How does a small protein hold on to a surface that mixes an exposed strand edge, nonpolar side chains and charged loops? Backbone groups need hydrogen-bond partners, nonpolar groups need a close fit, and charges are costly to take out of water. This site on propanediol dehydratase from Enterococcus poses all of these problems together. Every structure and binding outcome here is a computed prediction, and none comes from a laboratory measurement.

Target sequence: MVVSDFSIRPQIFIYVTDEKLTATIEYLLYGIEEEGIPYQIVAVSAQEAVAAAYEAAKTSSLSTGVGCDGQKVVLHYKNLAPNQPYLVIDRYQTVSKKQLKAFGSNCARLVKRIPFKDLEENE

Starting minibinder, 81 residues: QEDATLTVNVAELPDQVAAARSLFGSLDPAVVDFLKRLKEEAAKKPAGTFTISRSKDKRTFRGTLDLPDGTESFEFVRDRQ

Backbone model:
């Protein structure tokens, strides 16, 4: 029997380059929670969001990482080239709470392999 | 003068249209058609990234397609109607 609780903790890792940034992604976290996927936030010394996201993806048992550096939020996956993540939103602090929540939902939906949330905004 | 910018991995992202809609809301048909064609091309040779931004008045979409062969820029202007 090879399955054990130590090796199977299905969670997305979210690396923030400063612990204060967790507040700026609150609605992203809500989006992940709405989809029922666990996550863990870790403050790291990485210099920018793409690198942080890649390290998070490599640590995640779901191979899925999010990186946040205050300017960008990045969705990454361990099998991708380190400099070619799935998604980057630059200037993420300028987007609406609803849009940031949709991004978080889409991070979880990618893990579940279901269609992205299709959210239309007319603003 | 620009909203937030979205960059996607063209070959790997399953739904570029939905990702763009989640950030920008409604999209002009020309932008939707362009994004669909990118996915078809990426299926043949999966490499490259696509960056798209929208002007603050929401009338102009600008983007850059970075491929191994080079970079292309584009602009879609919403119809005045």
């Amino acid at each position: 029997m090879v399955v054990s609780d130590f090796s199977i903790r299905p969670q997305i890792f979210i690396y923030v380059t400063d612990e204060k940034l967790t507040a700026t992604i609150e609605y992203l976290l809500y989006g992940i929670e709405e989809e029922g996927i666990p996550y863990q936030i870790v403050a790291v010394s990485a210099q920018e969001a793409v690198a942080a996201a890649y390290e998070a993806a490599k640590t995640s048992s779901l191979s899925t990482g999010v990186g946040c550096d205050g300017q960008k939020v990045v969705l990454h996956y361990k099998n991708l080239a380190p400099n070619q993540p799935y998604l980057v939103i630059d200037r993420y602090q300028t987007v609406s709470k609803k849009q940031l929540k949709a991004f978080g939902s889409n991070c979880a939906r990618l893990v579940k392999r279901i269609p992205f949330k299709d959210l239309e905004e007319n603003e | 003068q620009e909203d937030a910018t979205l960059t996607v991995n063209v070959a790997e992202l399953p739904d570029q249209v939905a990702a763009a809609r989640s950030l920008f809301g409604s999209l002009d048909p020309a932008v939707v058609d362009f994004l669909k064609r990118l996915k078809e091309e990426a299926a043949k040779k999966p490499a490259g990234t696509f960056t798209i931004s929208r002007s603050k008045d929401k009338r102009t979409f600008r983007g850059t397609l970075d491929l191994p062969d080079g970079t292309e820029s584009f602009e879609f202007v919403r119809d005045r109607q």

At the start, the binder's first strand runs alongside a target strand, with binder T5, T7 and N9 making backbone hydrogen bonds to target D90, V88 and Y86, respectively. The loop that follows and the first helix rest on neighbouring side chains. Each mutant makes one edit to the running best, initially this starting design, and is compared with it. Edited residues always belong to the binder.

## Mutant 1: E12→L

What happens when E12, in the loop after the first strand, becomes a nonpolar leucine?

Result: E12→L is predicted to be very harmful. The glutamate lies against target L80 and Y86, whereas the leucine mutant cannot be placed reliably on the target. Leucine might seem to suit those neighbours, but glutamate may offer a useful pairing of a carbon stem for packing and a charged tip for water.

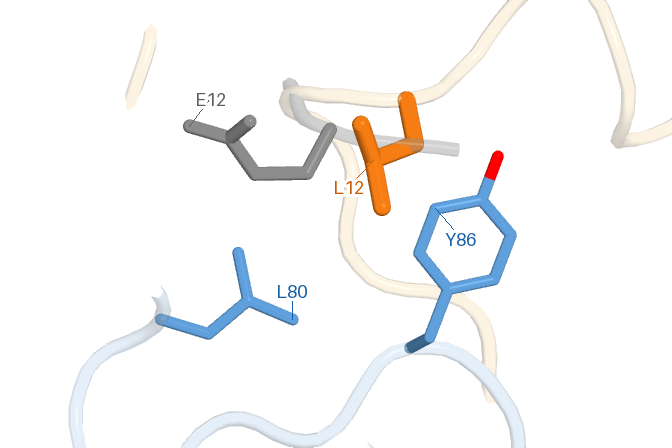
E12→L beside target L80 and Y86, with the old side chain in gray, the new one in orange and target residues in blue. Throughout, dashed lines are the polar contacts of just the one model drawn; the description keeps to bonds found in a majority of the models.

## Mutant 2: R21→E

What does reversing the charge of R21, in the first helix, do?

Result: R21→E scores below the running best. The arginine grazes target D118 and L119, and with glutamate the binding arrangement becomes uncertain. Repulsion from the acidic target residues D118 and E120 is a plausible cause.

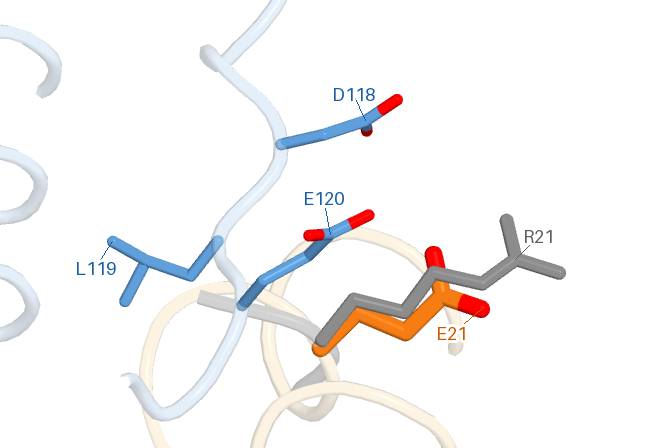
R21→E with target D118, L119 and E120.

## Mutant 3: A19→G

How does the design fare when A19, in the first helix, gives up its methyl group?

Result: With A19→G, it is expected to be a much weaker binder. Alanine sits against target F116, while the glycine mutant has no dependable bound position. Glycine removes the side chain that meets the ring and also tends to loosen helices, so either effect could contribute.

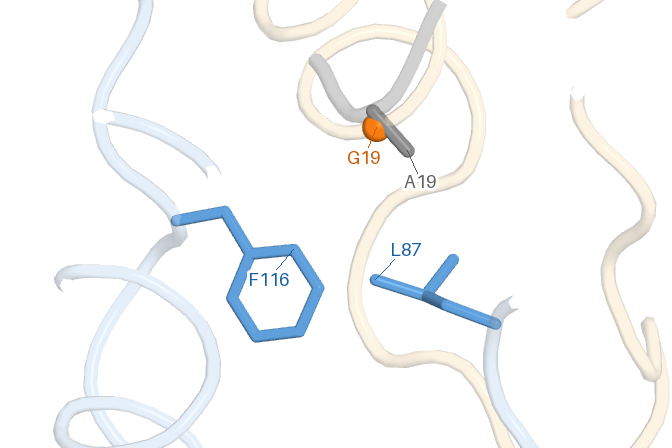
A19→G near target L87 and F116.

## Mutant 4: S22→K

What if the small, polar S22 in the first helix becomes a lysine?

Result: S22→K scores far below the running best. Serine makes only glancing contact with target Q99, A102, N106, K117 and L119, and the lysine mutant yields no trustworthy complex. A long, positive side chain may be hard to accommodate here, particularly near target K117.

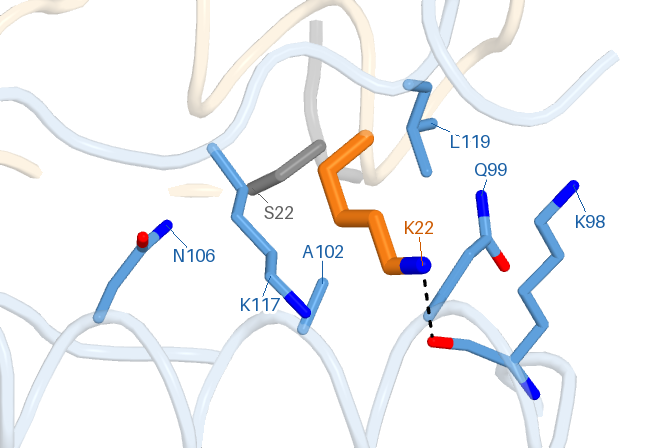
S22→K among target K98, Q99, A102, N106, K117 and L119.

## Mutant 5: A19→V

How does a larger, branched valine compare with alanine at position 19?

Result: A19→V is predicted to be harmful. Where alanine rests on target F116, valine leaves the binder's placement in doubt. Since glycine also scores lower, the space may be sized for a methyl group, though both replacements also favor a helix less than alanine does.

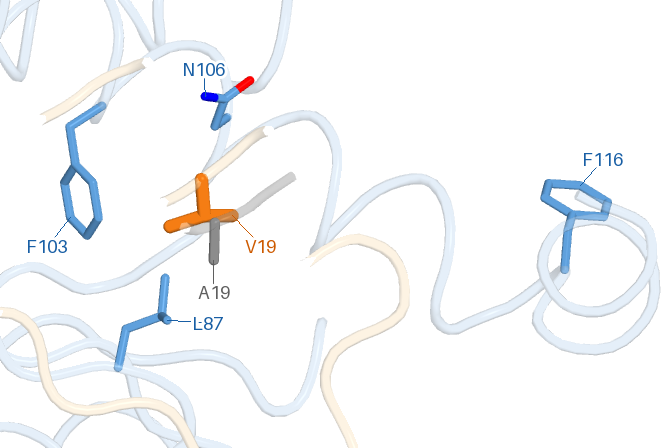
A19→V with target L87, F103, N106 and F116.

## Mutant 6: L6→E

What comes of putting a negative charge at L6, in the first strand?

Result: A much weaker binder is expected from L6→E. Leucine only brushes target L87, V88 and I89, yet no convincing bound arrangement remains once it is replaced. A charge beside these nonpolar residues could be costly to shield from water, or it could disturb the binder's own fold.

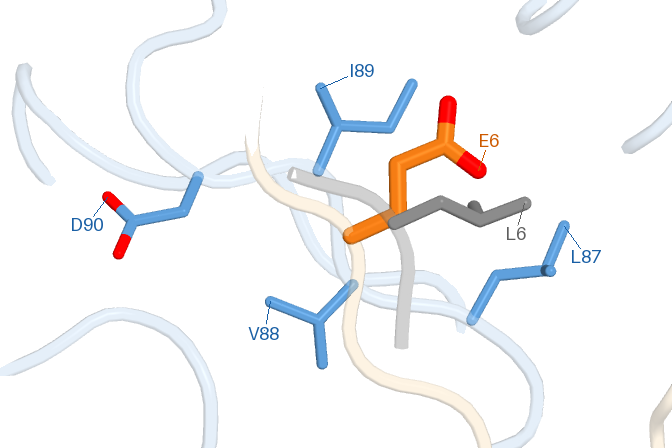
L6→E, laid onto the earlier design's pose, with target L87, V88, I89 and D90.

## Mutant 7: L13→K

What is the effect of exchanging the loop residue L13 for lysine?

Result: L13→K is predicted to be harmless, with no clear gain, and is not kept. Leucine lies against target Y86, L87 and F116, while lysine holds no consistent contact with the target. The contacts do not explain why losing this packing costs so little.

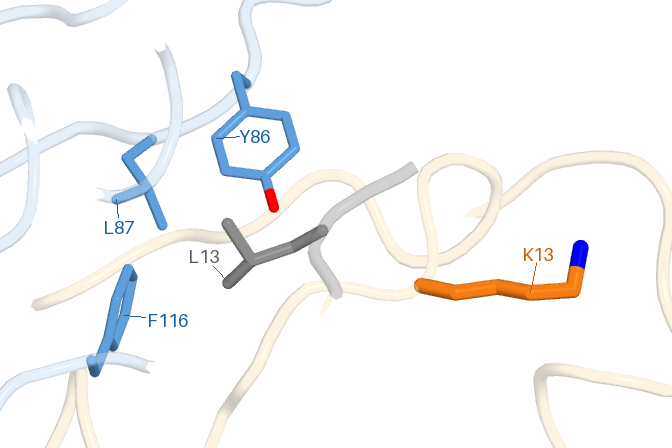
L13→K beside target Y86, L87 and F116.

## Mutant 8: V8→I

What happens when V8, in the first strand, grows by one carbon to isoleucine?

Result: V8→I scores far above the running best and is carried forward. Both side chains pack against target L87, and elsewhere binder D15 gains contact with target F116. Isoleucine retains the branching near the backbone that suits a strand. Its extra carbon may fill space more snugly and help seat the following loop.

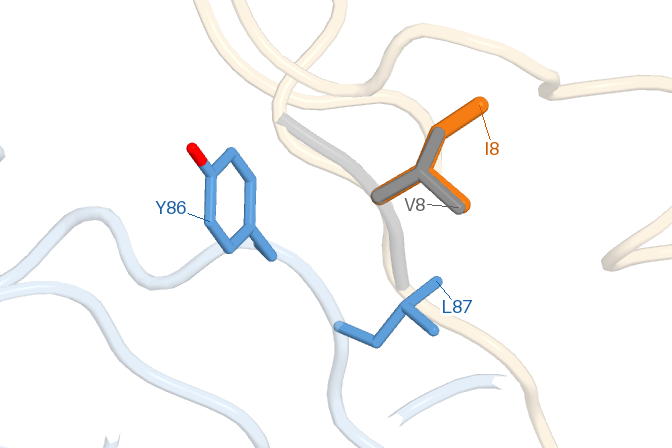
V8→I next to target Y86 and L87.

## Mutant 9: A4→T

With I8 in place, how does threonine do at A4, just before the first strand?

Result: A4→T is predicted to be very harmful. Alanine lightly touches target I89, D90, R91, T94 and V95, but threonine grazes only V95. Binder D15 loses its packing with target F116, and binder R21 loses a salt bridge that the running best makes to target D118.

There are gains too: binder E2 packs and forms a salt bridge with target R91, and binder S22 hydrogen-bonds to target N106. The bulkier threonine may shift the binder into a poorer overall fit despite these new contacts.

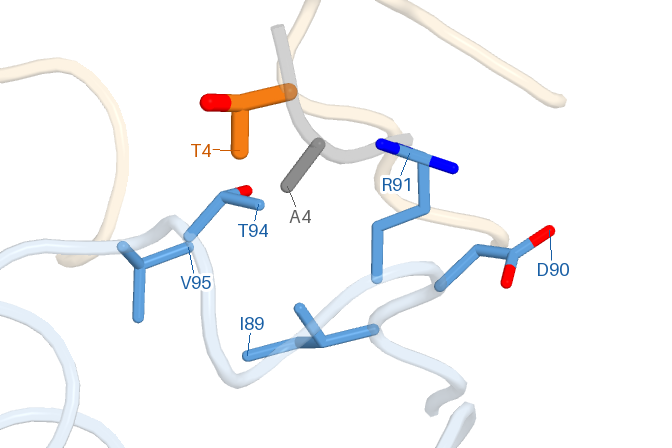
A4→T with target I89, D90, R91, T94 and V95.

## Mutant 10: E2→R

What follows from reversing the charge of E2, in the binder's opening loop?

Result: E2→R scores about level with the running best and is not adopted. Glutamate only skims target R91, whereas arginine packs against it and makes a backbone hydrogen bond. The salt bridge from binder R21 to target D118 is lost, so gain and loss may offset each other.

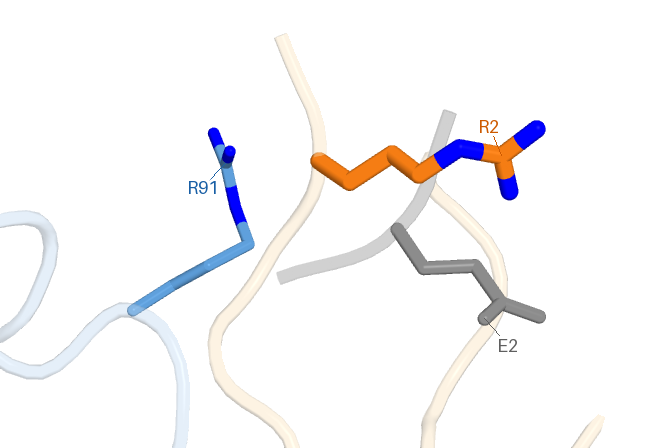
E2→R beside target R91.

## Mutant 11: D66→K

What does a switch from negative to positive do at D66, in the third strand?

Result: D66→K is predicted to be harmless, and the running best stays as it is. Neither side chain keeps contact with the target, which probably explains the tolerance. Binder A4 gains a backbone hydrogen bond to target T94 and binder L6 packs against target L87, without a clear predicted benefit.

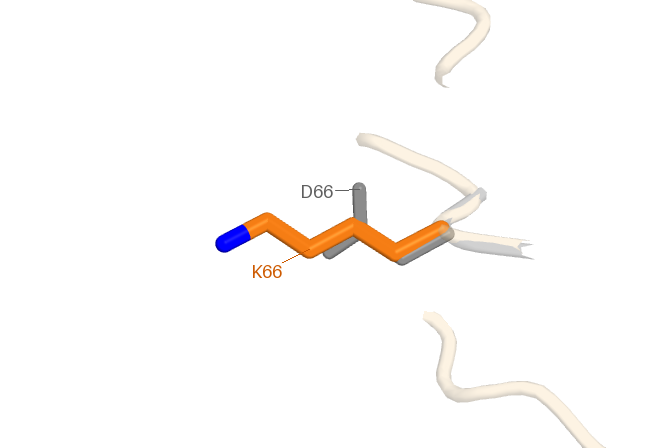
D66→K, with no target residue close enough to be drawn.

## Mutant 12: S22→V

How does the design respond to a compact, nonpolar valine at S22 in the first helix?

Result: S22→V is expected to give a stronger binder, and it joins V8→I in the running best. Serine merely brushes target Q99, A102, N106 and K117. Valine packs against target Q99 and A102 and makes a backbone hydrogen bond to Q99. Binder T49 also gains packing with target Q84, while binder I8 and L23 lose theirs with target L87 and I89, respectively.

A short nonpolar branch seems to fit this face of the target helix better than either serine's hydroxyl or lysine's long, charged chain.

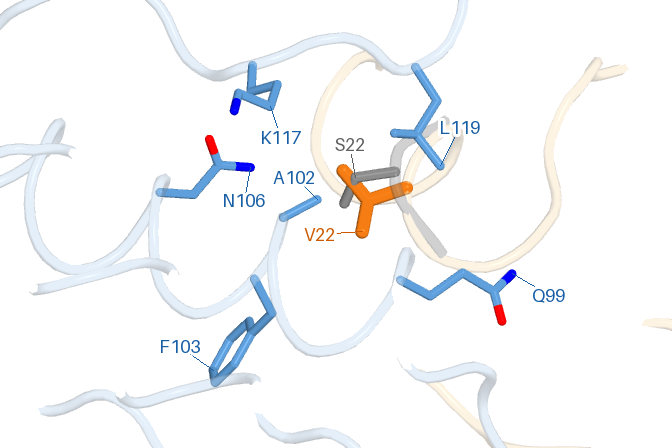
S22→V among target Q99, A102, F103, N106, K117 and L119.

## Mutant 13: E12→L

What does leucine do at loop position 12 now that I8 and V22 are present?

Result: E12→L scores far below the running best. Glutamate packs against both target L80 and Y86, but leucine keeps only Y86. With a large predicted loss in both backgrounds, the likely problem is local: leucine lacks glutamate's reach and polar end.

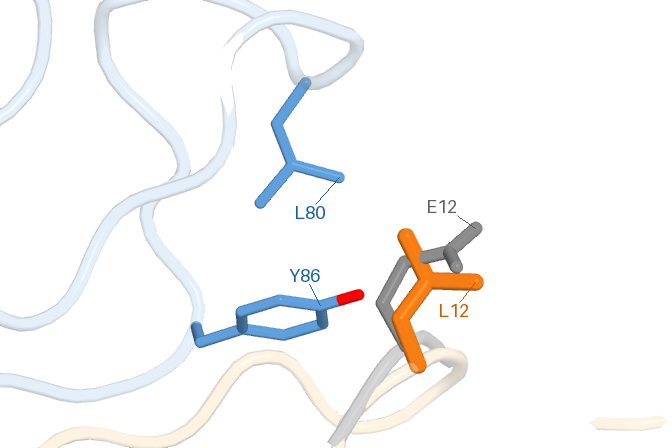
E12→L with target L80 and Y86.

## Mutant 14: A19→I

What if A19 in the first helix becomes isoleucine?

Result: A19→I is expected to make a much weaker binder. Alanine meets target F116, while the isoleucine mutant has no reliably defined place on the target. Taken with glycine and valine, this suggests a need for a side chain that is present, small and comfortable in a helix.

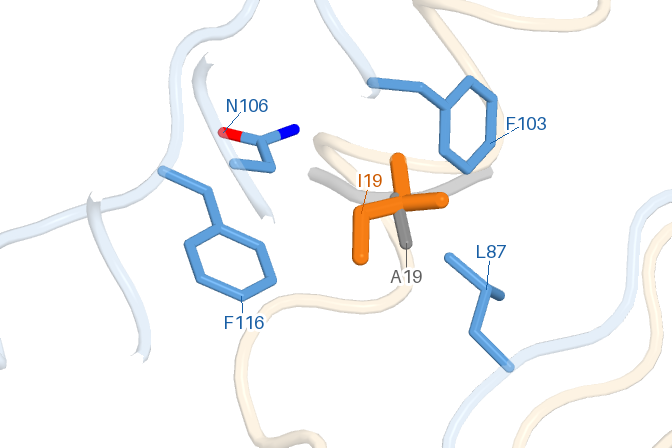
A19→I near target L87, F103, N106 and F116.

## Mutant 15: Q1→R

How does arginine compare with glutamine at the very start of the binder?

Result: Q1→R leaves predicted binding about unchanged and is not kept. Glutamine lightly touches target T94, and arginine touches target R91 just as lightly. Trading one marginal contact for another at a chain end probably matters little.

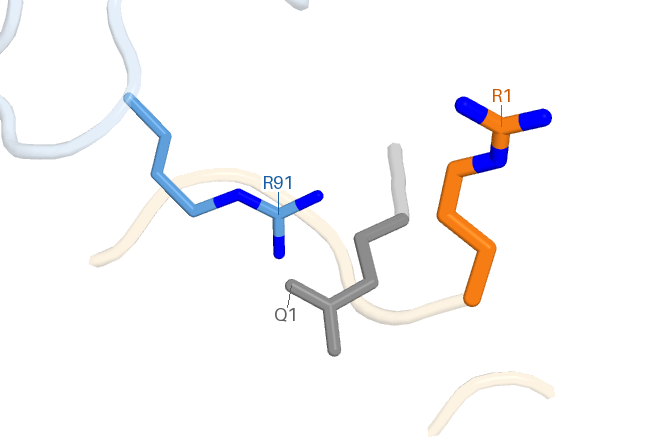
Q1→R beside target R91.

## Mutant 16: E12→D

What happens when loop residue E12 keeps its charge but is shortened by one carbon?

Result: E12→D is predicted to be harmful. Aspartate still packs against target L80 and Y86, but binder R21 loses the running best's salt bridge to target E120. The shorter side chain may need a small shift of the binder to keep its contacts. Alongside the leucine mutants, this suggests that both length and polarity matter here.

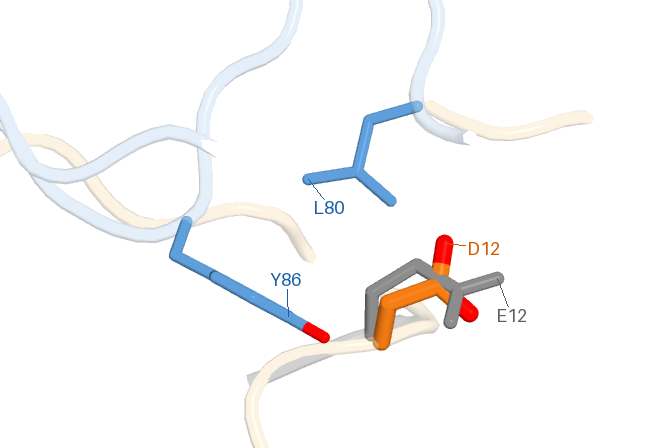
E12→D next to target L80 and Y86.

## Mutant 17: P14→A

What is the effect of replacing P14, in the loop before the first helix, with alanine?

Result: P14→A scores below the running best. Proline rests on target L110 and F116, whereas alanine makes no lasting target contact. Binder L13 also loses packing with target Y86, and binder A18 with target F116, although binder L23 regains target I89. The proline ring probably both supplies a packing surface and holds the loop in shape.

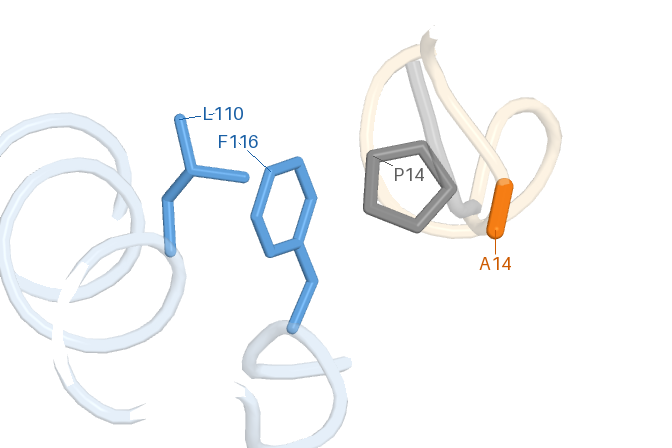
P14→A with target L110 and F116.

## Mutant 18: S26→R

What does arginine do in place of S26, in the loop after the first helix?

Result: S26→R is predicted to be harmless but no clear help, so it is left out. Serine has no regular contact with the target, and arginine only just reaches target E121. Opposite charges that meet so loosely, probably in water, may add little.

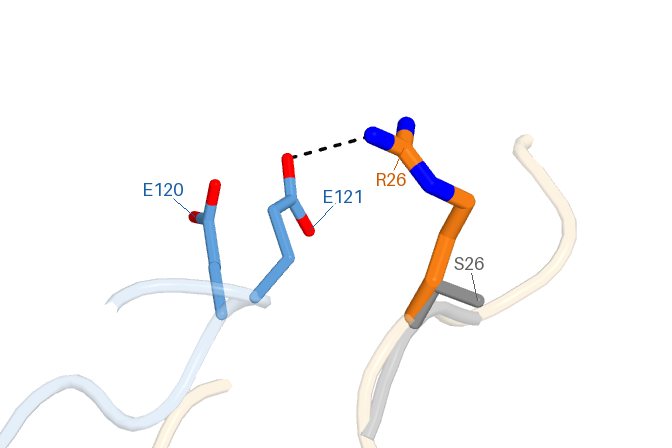
S26→R near target E120 and E121.

## The overall best

Which design comes out ahead?

Mutant 12, carrying V8→I and S22→V, is the overall best. It scores far above the starting design, and its interface is predicted with confidence.

Final sequence: QEDATLTINVAELPDQVAAARVLFGSLDPAVVDFLKRLKEEAAKKPAGTFTISRSKDKRTFRGTLDLPDGTESFEFVRDRQ

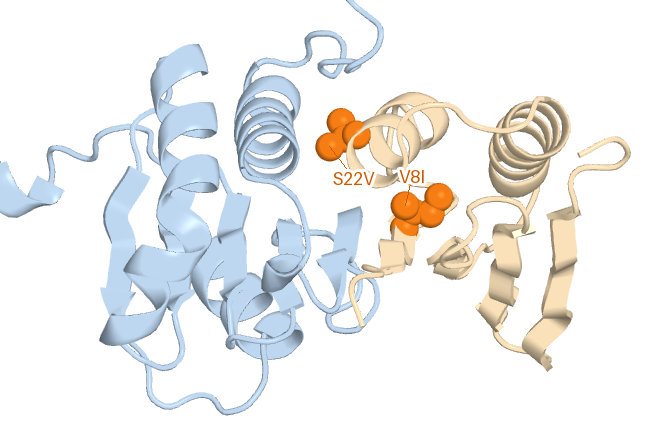
The whole final complex, with the target in pale blue, the binder in pale orange and the edited side chains I8 and V22 as orange spheres.

## What this target wants

What do the predictions favor in a binder?

They favor a paired strand with closely fitted side chains beside it. Binder T5, T7 and N9 hydrogen-bond to the backbone of target D90, V88 and Y86. Within this strand, isoleucine is preferred to valine at position 8, although its packing with target L87 does not persist in the final model, and leucine is preferred to glutamate at position 6. Just ahead of the strand, alanine suits position 4 better than threonine.

In the following loop, the predictions favor a full-length glutamate at binder position 12, against target L80 and Y86, and proline at 14, against target L110 and F116. In the helix, they favor alanine at 19 against target F116, a positive arginine at 21 for target D118 and E120, and a compact, nonpolar valine at 22 against target Q99 and A102.

The predictions argue against shrinking binder A19 or giving it a branched side chain, replacing E12 with leucine or aspartate, removing the ring of P14, and placing glutamate at 6 or 21 or lysine at 22. Positive side chains at binder positions 1, 2, 13, 26 and 66 are tolerated in the designs where they are tried, but bring no clear predicted gain.